The target is a RimJ/RimL family protein N-acetyltransferase from Bacteroidota: MSVSHQLRTTRLLLAPLRVEDIPKIVEYAGNENVSRYTLNIPHPYQEKDAIYWLNLAHQGRESGEKYIFSIRDGETEAFMGGIGLHVNKAFSHAELGYWIAEPFWNKGFVSEAAAAIIRFGFEELDLRRVAAHYVAVNGASGKVMANAGMQKEGVLRQHMFRNGAYHDVVYYGILREEL

The starting binder is a 68-residue minibinder: MTEAERALKRFEIENERQLDKLDAYYRARKEENGEPVDEEEIREYREVFNEASADRRQRLEEEAEEEQ

This is the structural model for those sequences.
Amino acid sequence: MSVSHQLRTTRLLLAPLRVEDIPKIVEYAGNENVSRYTLNIPHPYQEKDAIYWLNLAHQGRESGEKYIFSIRDGETEAFMGGIGLHVNKAFSHAELGYWIAEPFWNKGFVSEAAAAIIRFGFEELDLRRVAAHYVAVNGASGKVMANAGMQKEGVLRQHMFRNGAYHDVVYYGILREEL
Amino acid sequence: MTEAERALKRFEIENERQLDKLDAYYRARKEENGEPVDEEEIREYREVFNEASADRRQRLEEEAEEEQ
Repeated sequence: MSVSHQLRTTRLLLAPLRVEDIPKIVEYAGNENVSRYTLNIPHPYQEKDAIYWLNLAHQGRESGEKYIFSIRDGETEAFMGGIGLHVNKAFSHAELGYWIAEPFWNKGFVSEAAAAIIRFGFEELDLRRVAAHYVAVNGASGKVMANAGMQKEGVLRQHMFRNGAYHDVVYYGILREEL
Repeated sequence: MTEAERALKRFEIENERQLDKLDAYYRARKEENGEPVDEEEIREYREVFNEASADRRQRLEEEAEEEQ
């Protein structure tokens, strides 16, 4: 037994995705405000997309290449979103990705979840570095990353094409010794 | 059987167990909602599920072939 299946924070439970989450995933990820600038959420979001994501998360954990958790209320366990580490084993670093449903925005939940999963990555996965990136118009993601203890590392100009336009991409990172 | 062949076999057993959970969830939800089971819909869902497994299956198959 080498890695935790669940992480707890002050307000949250981070746990593997459950088949019972499928209806809420579809409802929440189907909100275009959630998917507009979130890089890997298709629109329109269909039940088959949730099924794909659920098994991708399972397979990634089995292979050690992805550690994807549902973000849940710590008391009720109600589904709120997802957060994960996409691991590069050869270089011992990972990319952090997340989304959270619109009713739960601006409450510090994602920063709280990110801090926990970063600690998990350093302590249990023996990572050296965790990175994250977002399209520059999504300033809320920068606050999340900074509040989780990550440092801004740069801007890649016109690095990504989405919604009919090219976007600057902002990178954040945190090193093991900075935790 | 080689270790790579055993790993592939373990993968296929686990993948089928996960597909059975999906199938059971789908059918229970249809029953709770009073809706008929659409057999073509669940076949499509199983195909999507397997699509998420495809990269890992391919790697395990290649490893099993290399050890022969």

The site is mostly helical, spanning the target's V19 to P23 and E47 to S63, with E65 in a loop. Two binder helices cover it, setting hydrophobic side chains against the target's I51 and polar ones near its N55, H58 and Q59. All structures and binding outcomes here are computer predictions, not measurements. Each design edits the parent sequence, the best so far, and is compared with it.

What do Y45→N and A52→T do in the binder's second helix? Together they are predicted to be damaging. N45 still touches the target's I51 but loses the tyrosine's hydrogen bond and packing with E47, while T52 keeps alanine's partners. The lost ring may matter, though neither edit is tested alone.

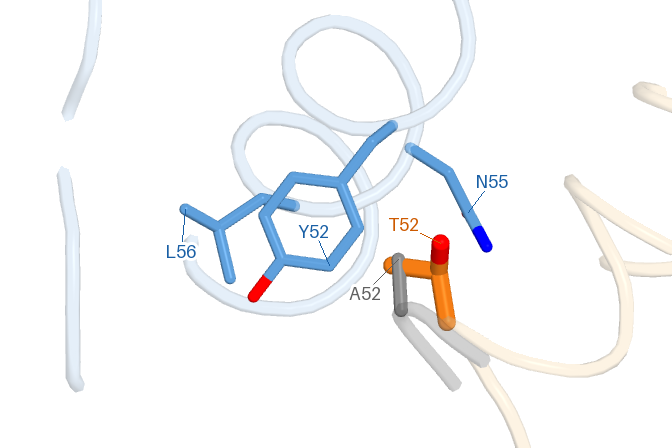
A52→T beside the target's Y52, N55 and L56, with the old side chain gray, the new one orange and target residues blue. Only one of the repeated predictions is pictured each time, with dashes for its possible hydrogen bonds; the discussion ignores those that don't recur across predictions.

How does Q18→Y fare in the first helix? It is predicted to bind worse. Tyrosine keeps glutamine's contact with the target's H58 and also reaches L54, so the contacts leave the decline unexplained.

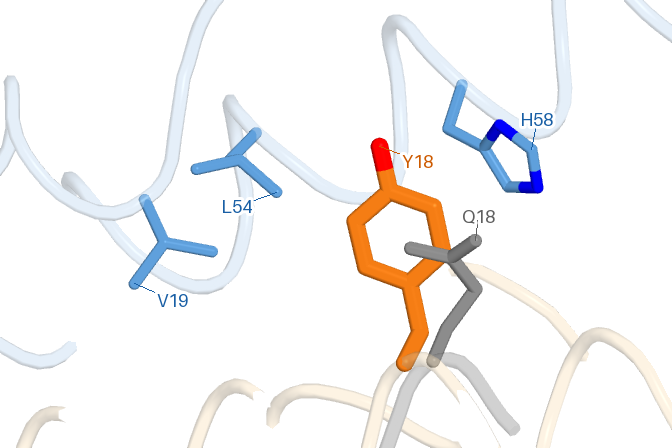
Q18→Y with the target's V19, L54 and H58.

What about V48→A with S53→E, both in the second helix? The pair is computed to be highly unfavorable. Valine lay against the target's K48 and Y52, and serine hydrogen-bonded to N55 and Q59. The new design has no reliable placement, so its contacts cannot be read.

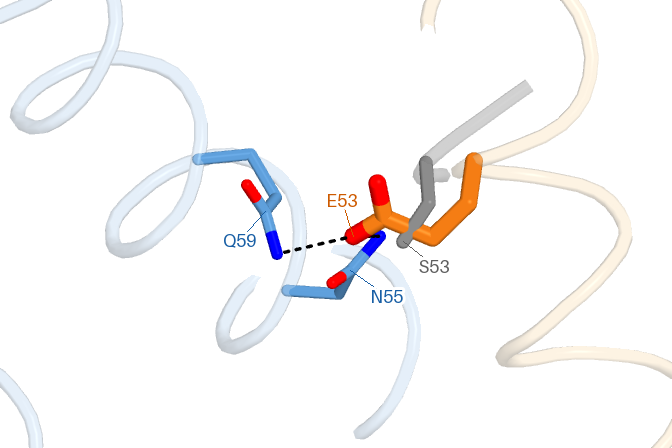
S53→E with the target's N55 and Q59.

And S53→E alone? This is also a much poorer predicted binder, again with an uncertain placement. The edit is sufficient for a large loss, perhaps because a long, charged glutamate cannot fit where serine's hydroxyl meets the target's N55 and Q59.

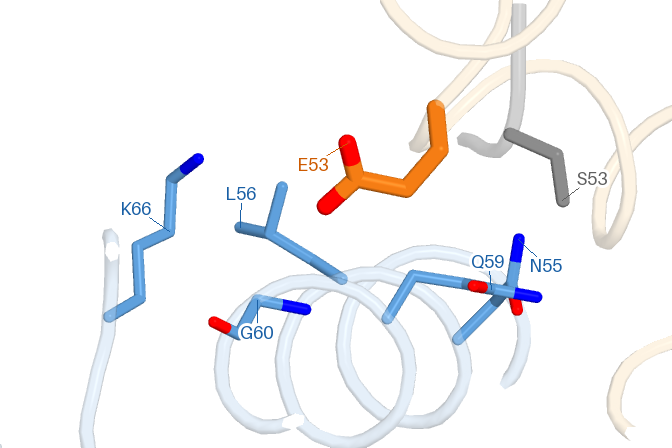
S53→E among the target's N55, L56, Q59, G60 and K66.

What follows from R56→K, a turn further along? It is predicted to be strongly deleterious. Lysine retains the positive charge and a hydrogen bond to the target's Q59, but rests on Q59 instead of E62, and the binder's A52 loses touch with the target's L56. Charge and that bond alone appear insufficient.

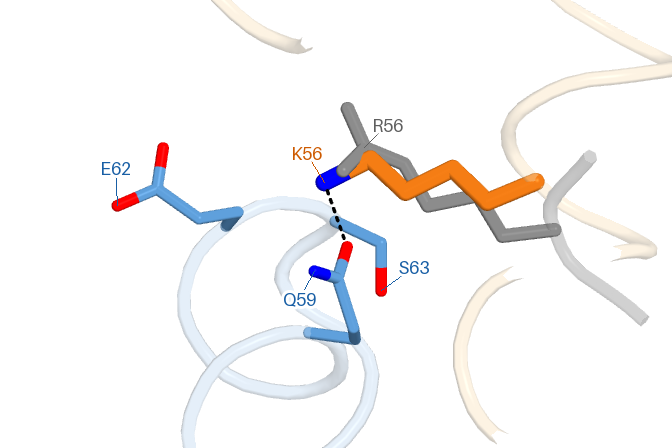
R56→K with the target's Q59, E62 and S63.

How does R56→N compare? It is predicted to be advantageous and enters the parent sequence. Asparagine gives up arginine's contact with the target's E62 but hydrogen-bonds to both the side chain and backbone of Q59. The short amide's fit may outweigh the loss of a salt bridge between the binder's R59 and the target's E65.

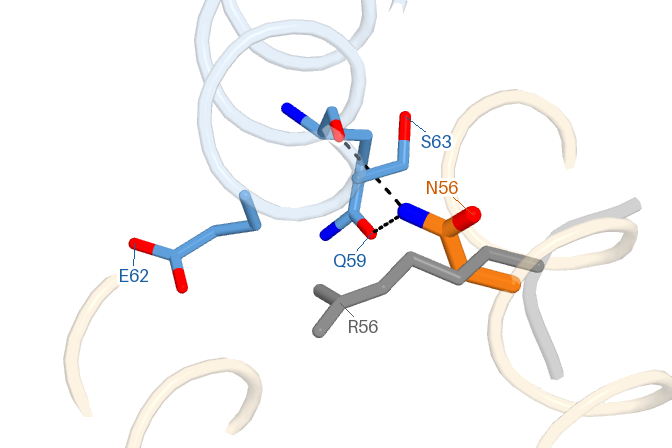
R56→N with the target's Q59, E62 and S63.

What happens with E14→D and L22→I in the first helix? This design is predicted to bind better, and both edits are carried forward. D14 keeps the hydrogen bond to the target's H58, though it sits near the similarly charged E62. The binder's I22 meets the target's I51 as leucine did. The contacts offer no clear reason for the gain, and neither edit can be credited separately.

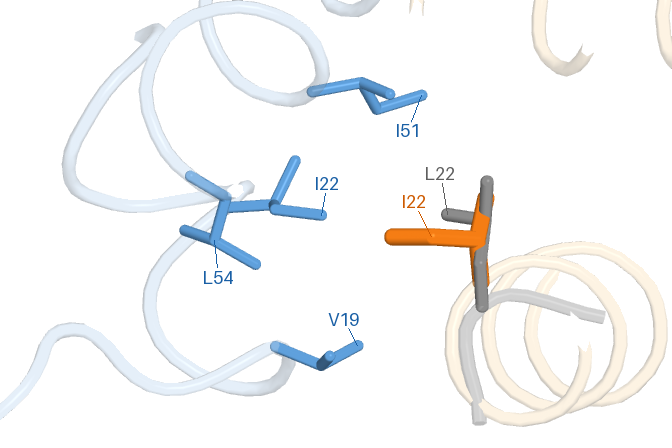
The binder's L22→I with the target's V19, I22, I51 and L54.

What does F49→Y do in the second helix? The model predicts it to be very damaging. Tyrosine adds a hydrogen bond to the target's N55 but loses phenylalanine's packing on I51, and the binder's V48, E51 and A52 also shed contacts. Accommodating the hydroxyl may pull the ring off its hydrophobic partner.

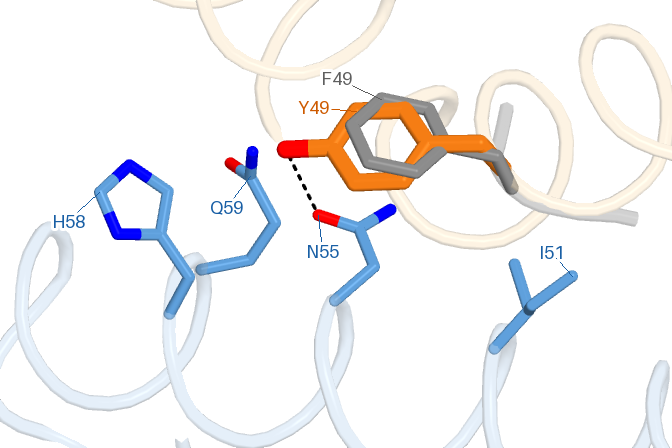
F49→Y with the target's I51, N55, H58 and Q59.

What about F11→N, at a first-helix position that only grazes the target's Q59? It is predicted to bind far worse. The binder's N11 and N15 both gain hydrogen bonds to Q59, but N56 loses its bond to that residue's backbone. The binder's D14 also loses its bond to the target's H58, and F49 comes away from I51. Phenylalanine may help position the helices despite its slight direct contact.

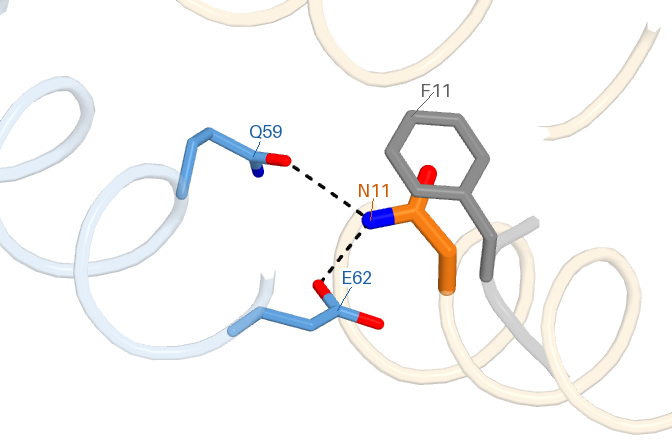
F11→N with the target's Q59 and E62.

How does S53→A fare? It is computed to be unfavorable. Alanine still rests against the target's Q59, but without a hydroxyl it cannot make serine's hydrogen bonds to N55 and Q59, which probably explains the decline.

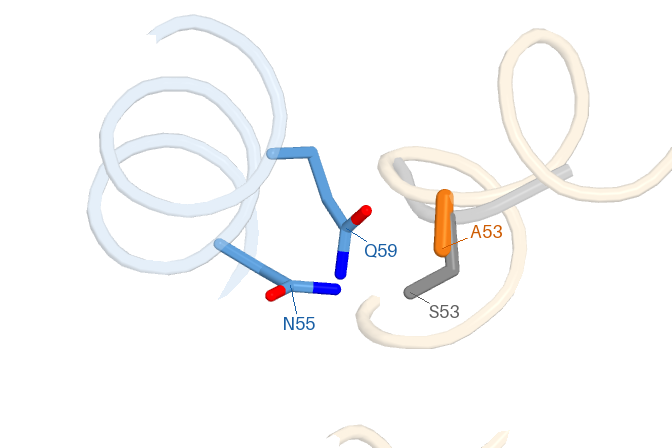
S53→A with the target's N55 and Q59.

What does V48→A do by itself? It is predicted to be beneficial and joins the parent sequence. Alanine keeps contact with the target's K48 but leaves Y52. The binder's N15 gains a hydrogen bond to the target's Q59, and E41 no longer lies near the negative charge of E47. A smaller side chain may let the binder settle more comfortably, even though its E44 loses a salt bridge to the target's K48 and its Y45 a hydrogen bond to E47.

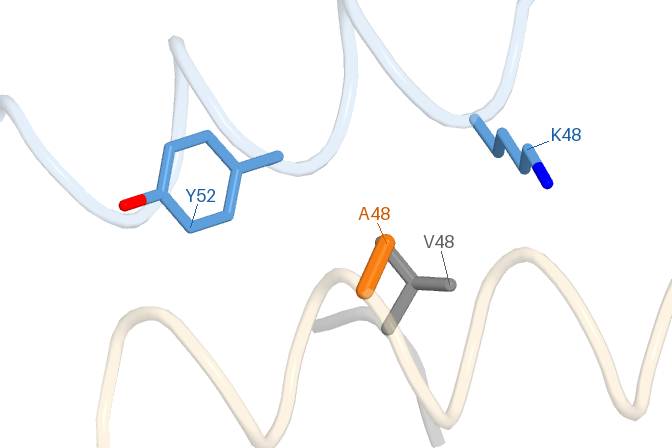
V48→A with the target's K48 and Y52.

What is the effect of F11→R? The result is a far poorer predicted binder, with no dependable model of the complex. Where phenylalanine brushed the target's Q59, a flexible, charged side chain may be unable to give the same support.

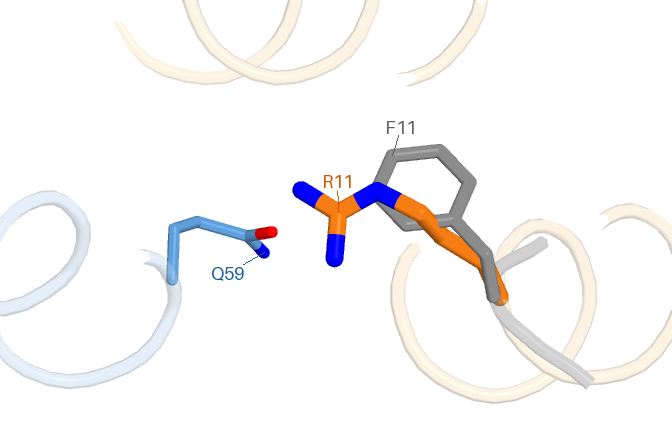
F11→R near the target's Q59, with the variant laid onto the earlier design's pose.

And F11→M together with A48→G? They are predicted to be strongly deleterious. The binder shifts: M11 skims the target's E62 instead of Q59, G48 loses steady contact with the target, and D14 leaves H58. Glycine can destabilize a helix and methionine lacks the aromatic ring, so either could contribute.

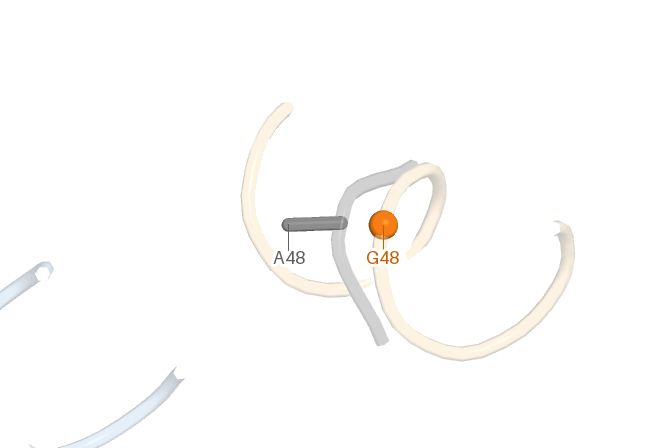
A48→G, with the old binder laid onto the new pose and no target residue close enough to draw.

What comes of F11→Q with E51→D? Binding is predicted to be much worse. Q11 only brushes the target's E62, and the shorter D51 in the second helix no longer rests on Y52. The binder's N15 switches its hydrogen bond from the target's Q59 to H58, which D14 leaves. This resembles the previous rearrangement, but the two edits' effects cannot be separated.

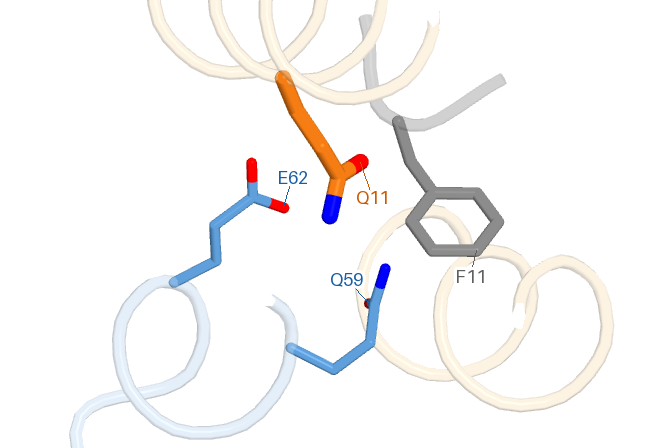
F11→Q with the target's Q59 and E62.

How does S53→H fare? It is computed to be very unfavorable. Histidine hydrogen-bonds to the target's H58 and the backbone of Q59, but the bond to N55 disappears, the binder shifts and its D14 loses H58. As with glutamate, the side chain seems too large for this spot.

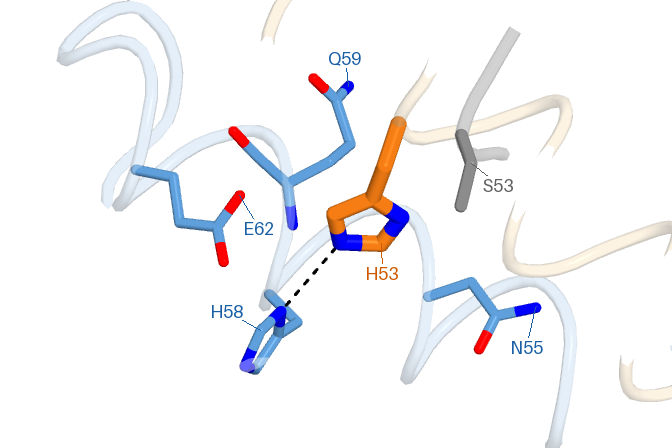
S53→H with the target's N55, H58, Q59 and E62.

What does S53→A do now that the parent sequence carries A48? Again it is predicted to bind worse. Serine's hydrogen bonds to the target's N55 and Q59 vanish, as does the bond from the binder's N15 to Q59. The binder's A48 gains contact with the target's Y52, apparently too little to compensate.

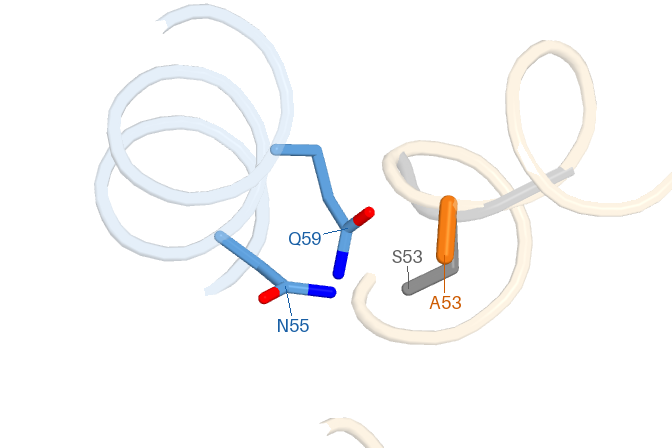
S53→A with the target's N55 and Q59.

What about N56→L? It is predicted to be severely damaging. Leucine is close to asparagine in size but its side chain cannot hydrogen-bond, and it makes only glancing contact with the target's Q59 and S63. The binder's N15 and S53 lose their bonds to Q59 too, suggesting that these polar contacts support one another.

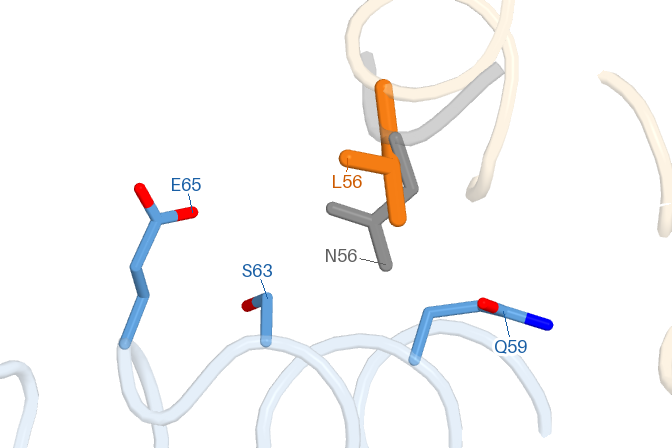
N56→L with the target's Q59, S63 and E65.

The best design overall carries E14→D, L22→I, V48→A and R56→N. It has a confidently modelled interface and is predicted to bind far better than the starting binder.

Its sequence is: MTEAERALKRFEIDNERQLDKIDAYYRARKEENGEPVDEEEIREYREAFNEASADNRQRLEEEAEEEQ

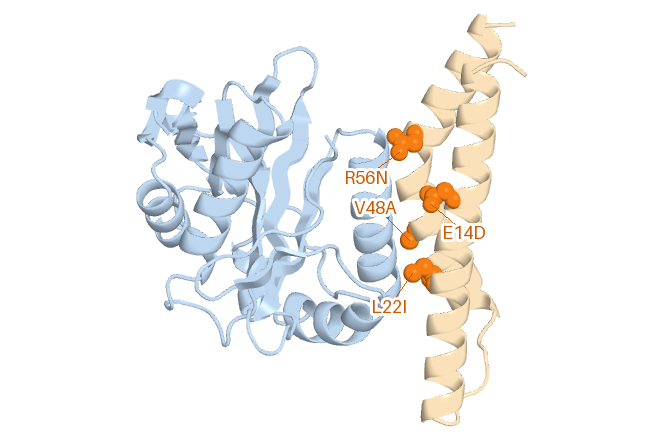
The final complex, with the target pale blue, the binder pale orange and side chains that differ from the start as orange spheres.

What does this target want from a binder? The predictions favor compact polar side chains around the target's N55 and Q59, above all serine at binder position 53 and asparagine at 56, joined by N15. Beside them, the binder's D14 and Q18 meet the target's H58. The target's I51 is covered by the binder's I22, Y45 and F49, with phenylalanine preferred to tyrosine at 49. The binder's Y25 covers the target's V19, I22 and P23, its R29 pairs with E47, and its A52 sits among Y52, N55 and L56. Alanine is favored over valine at binder position 48, and F11 is worth keeping despite its marginal contact.

The predictions disfavor enlarging the binder's S53 or removing its hydroxyl, lysine or leucine at 56, tyrosine at 18, and asparagine or arginine at 11. They also caution against adding a hydrogen bond at the expense of established contacts nearby.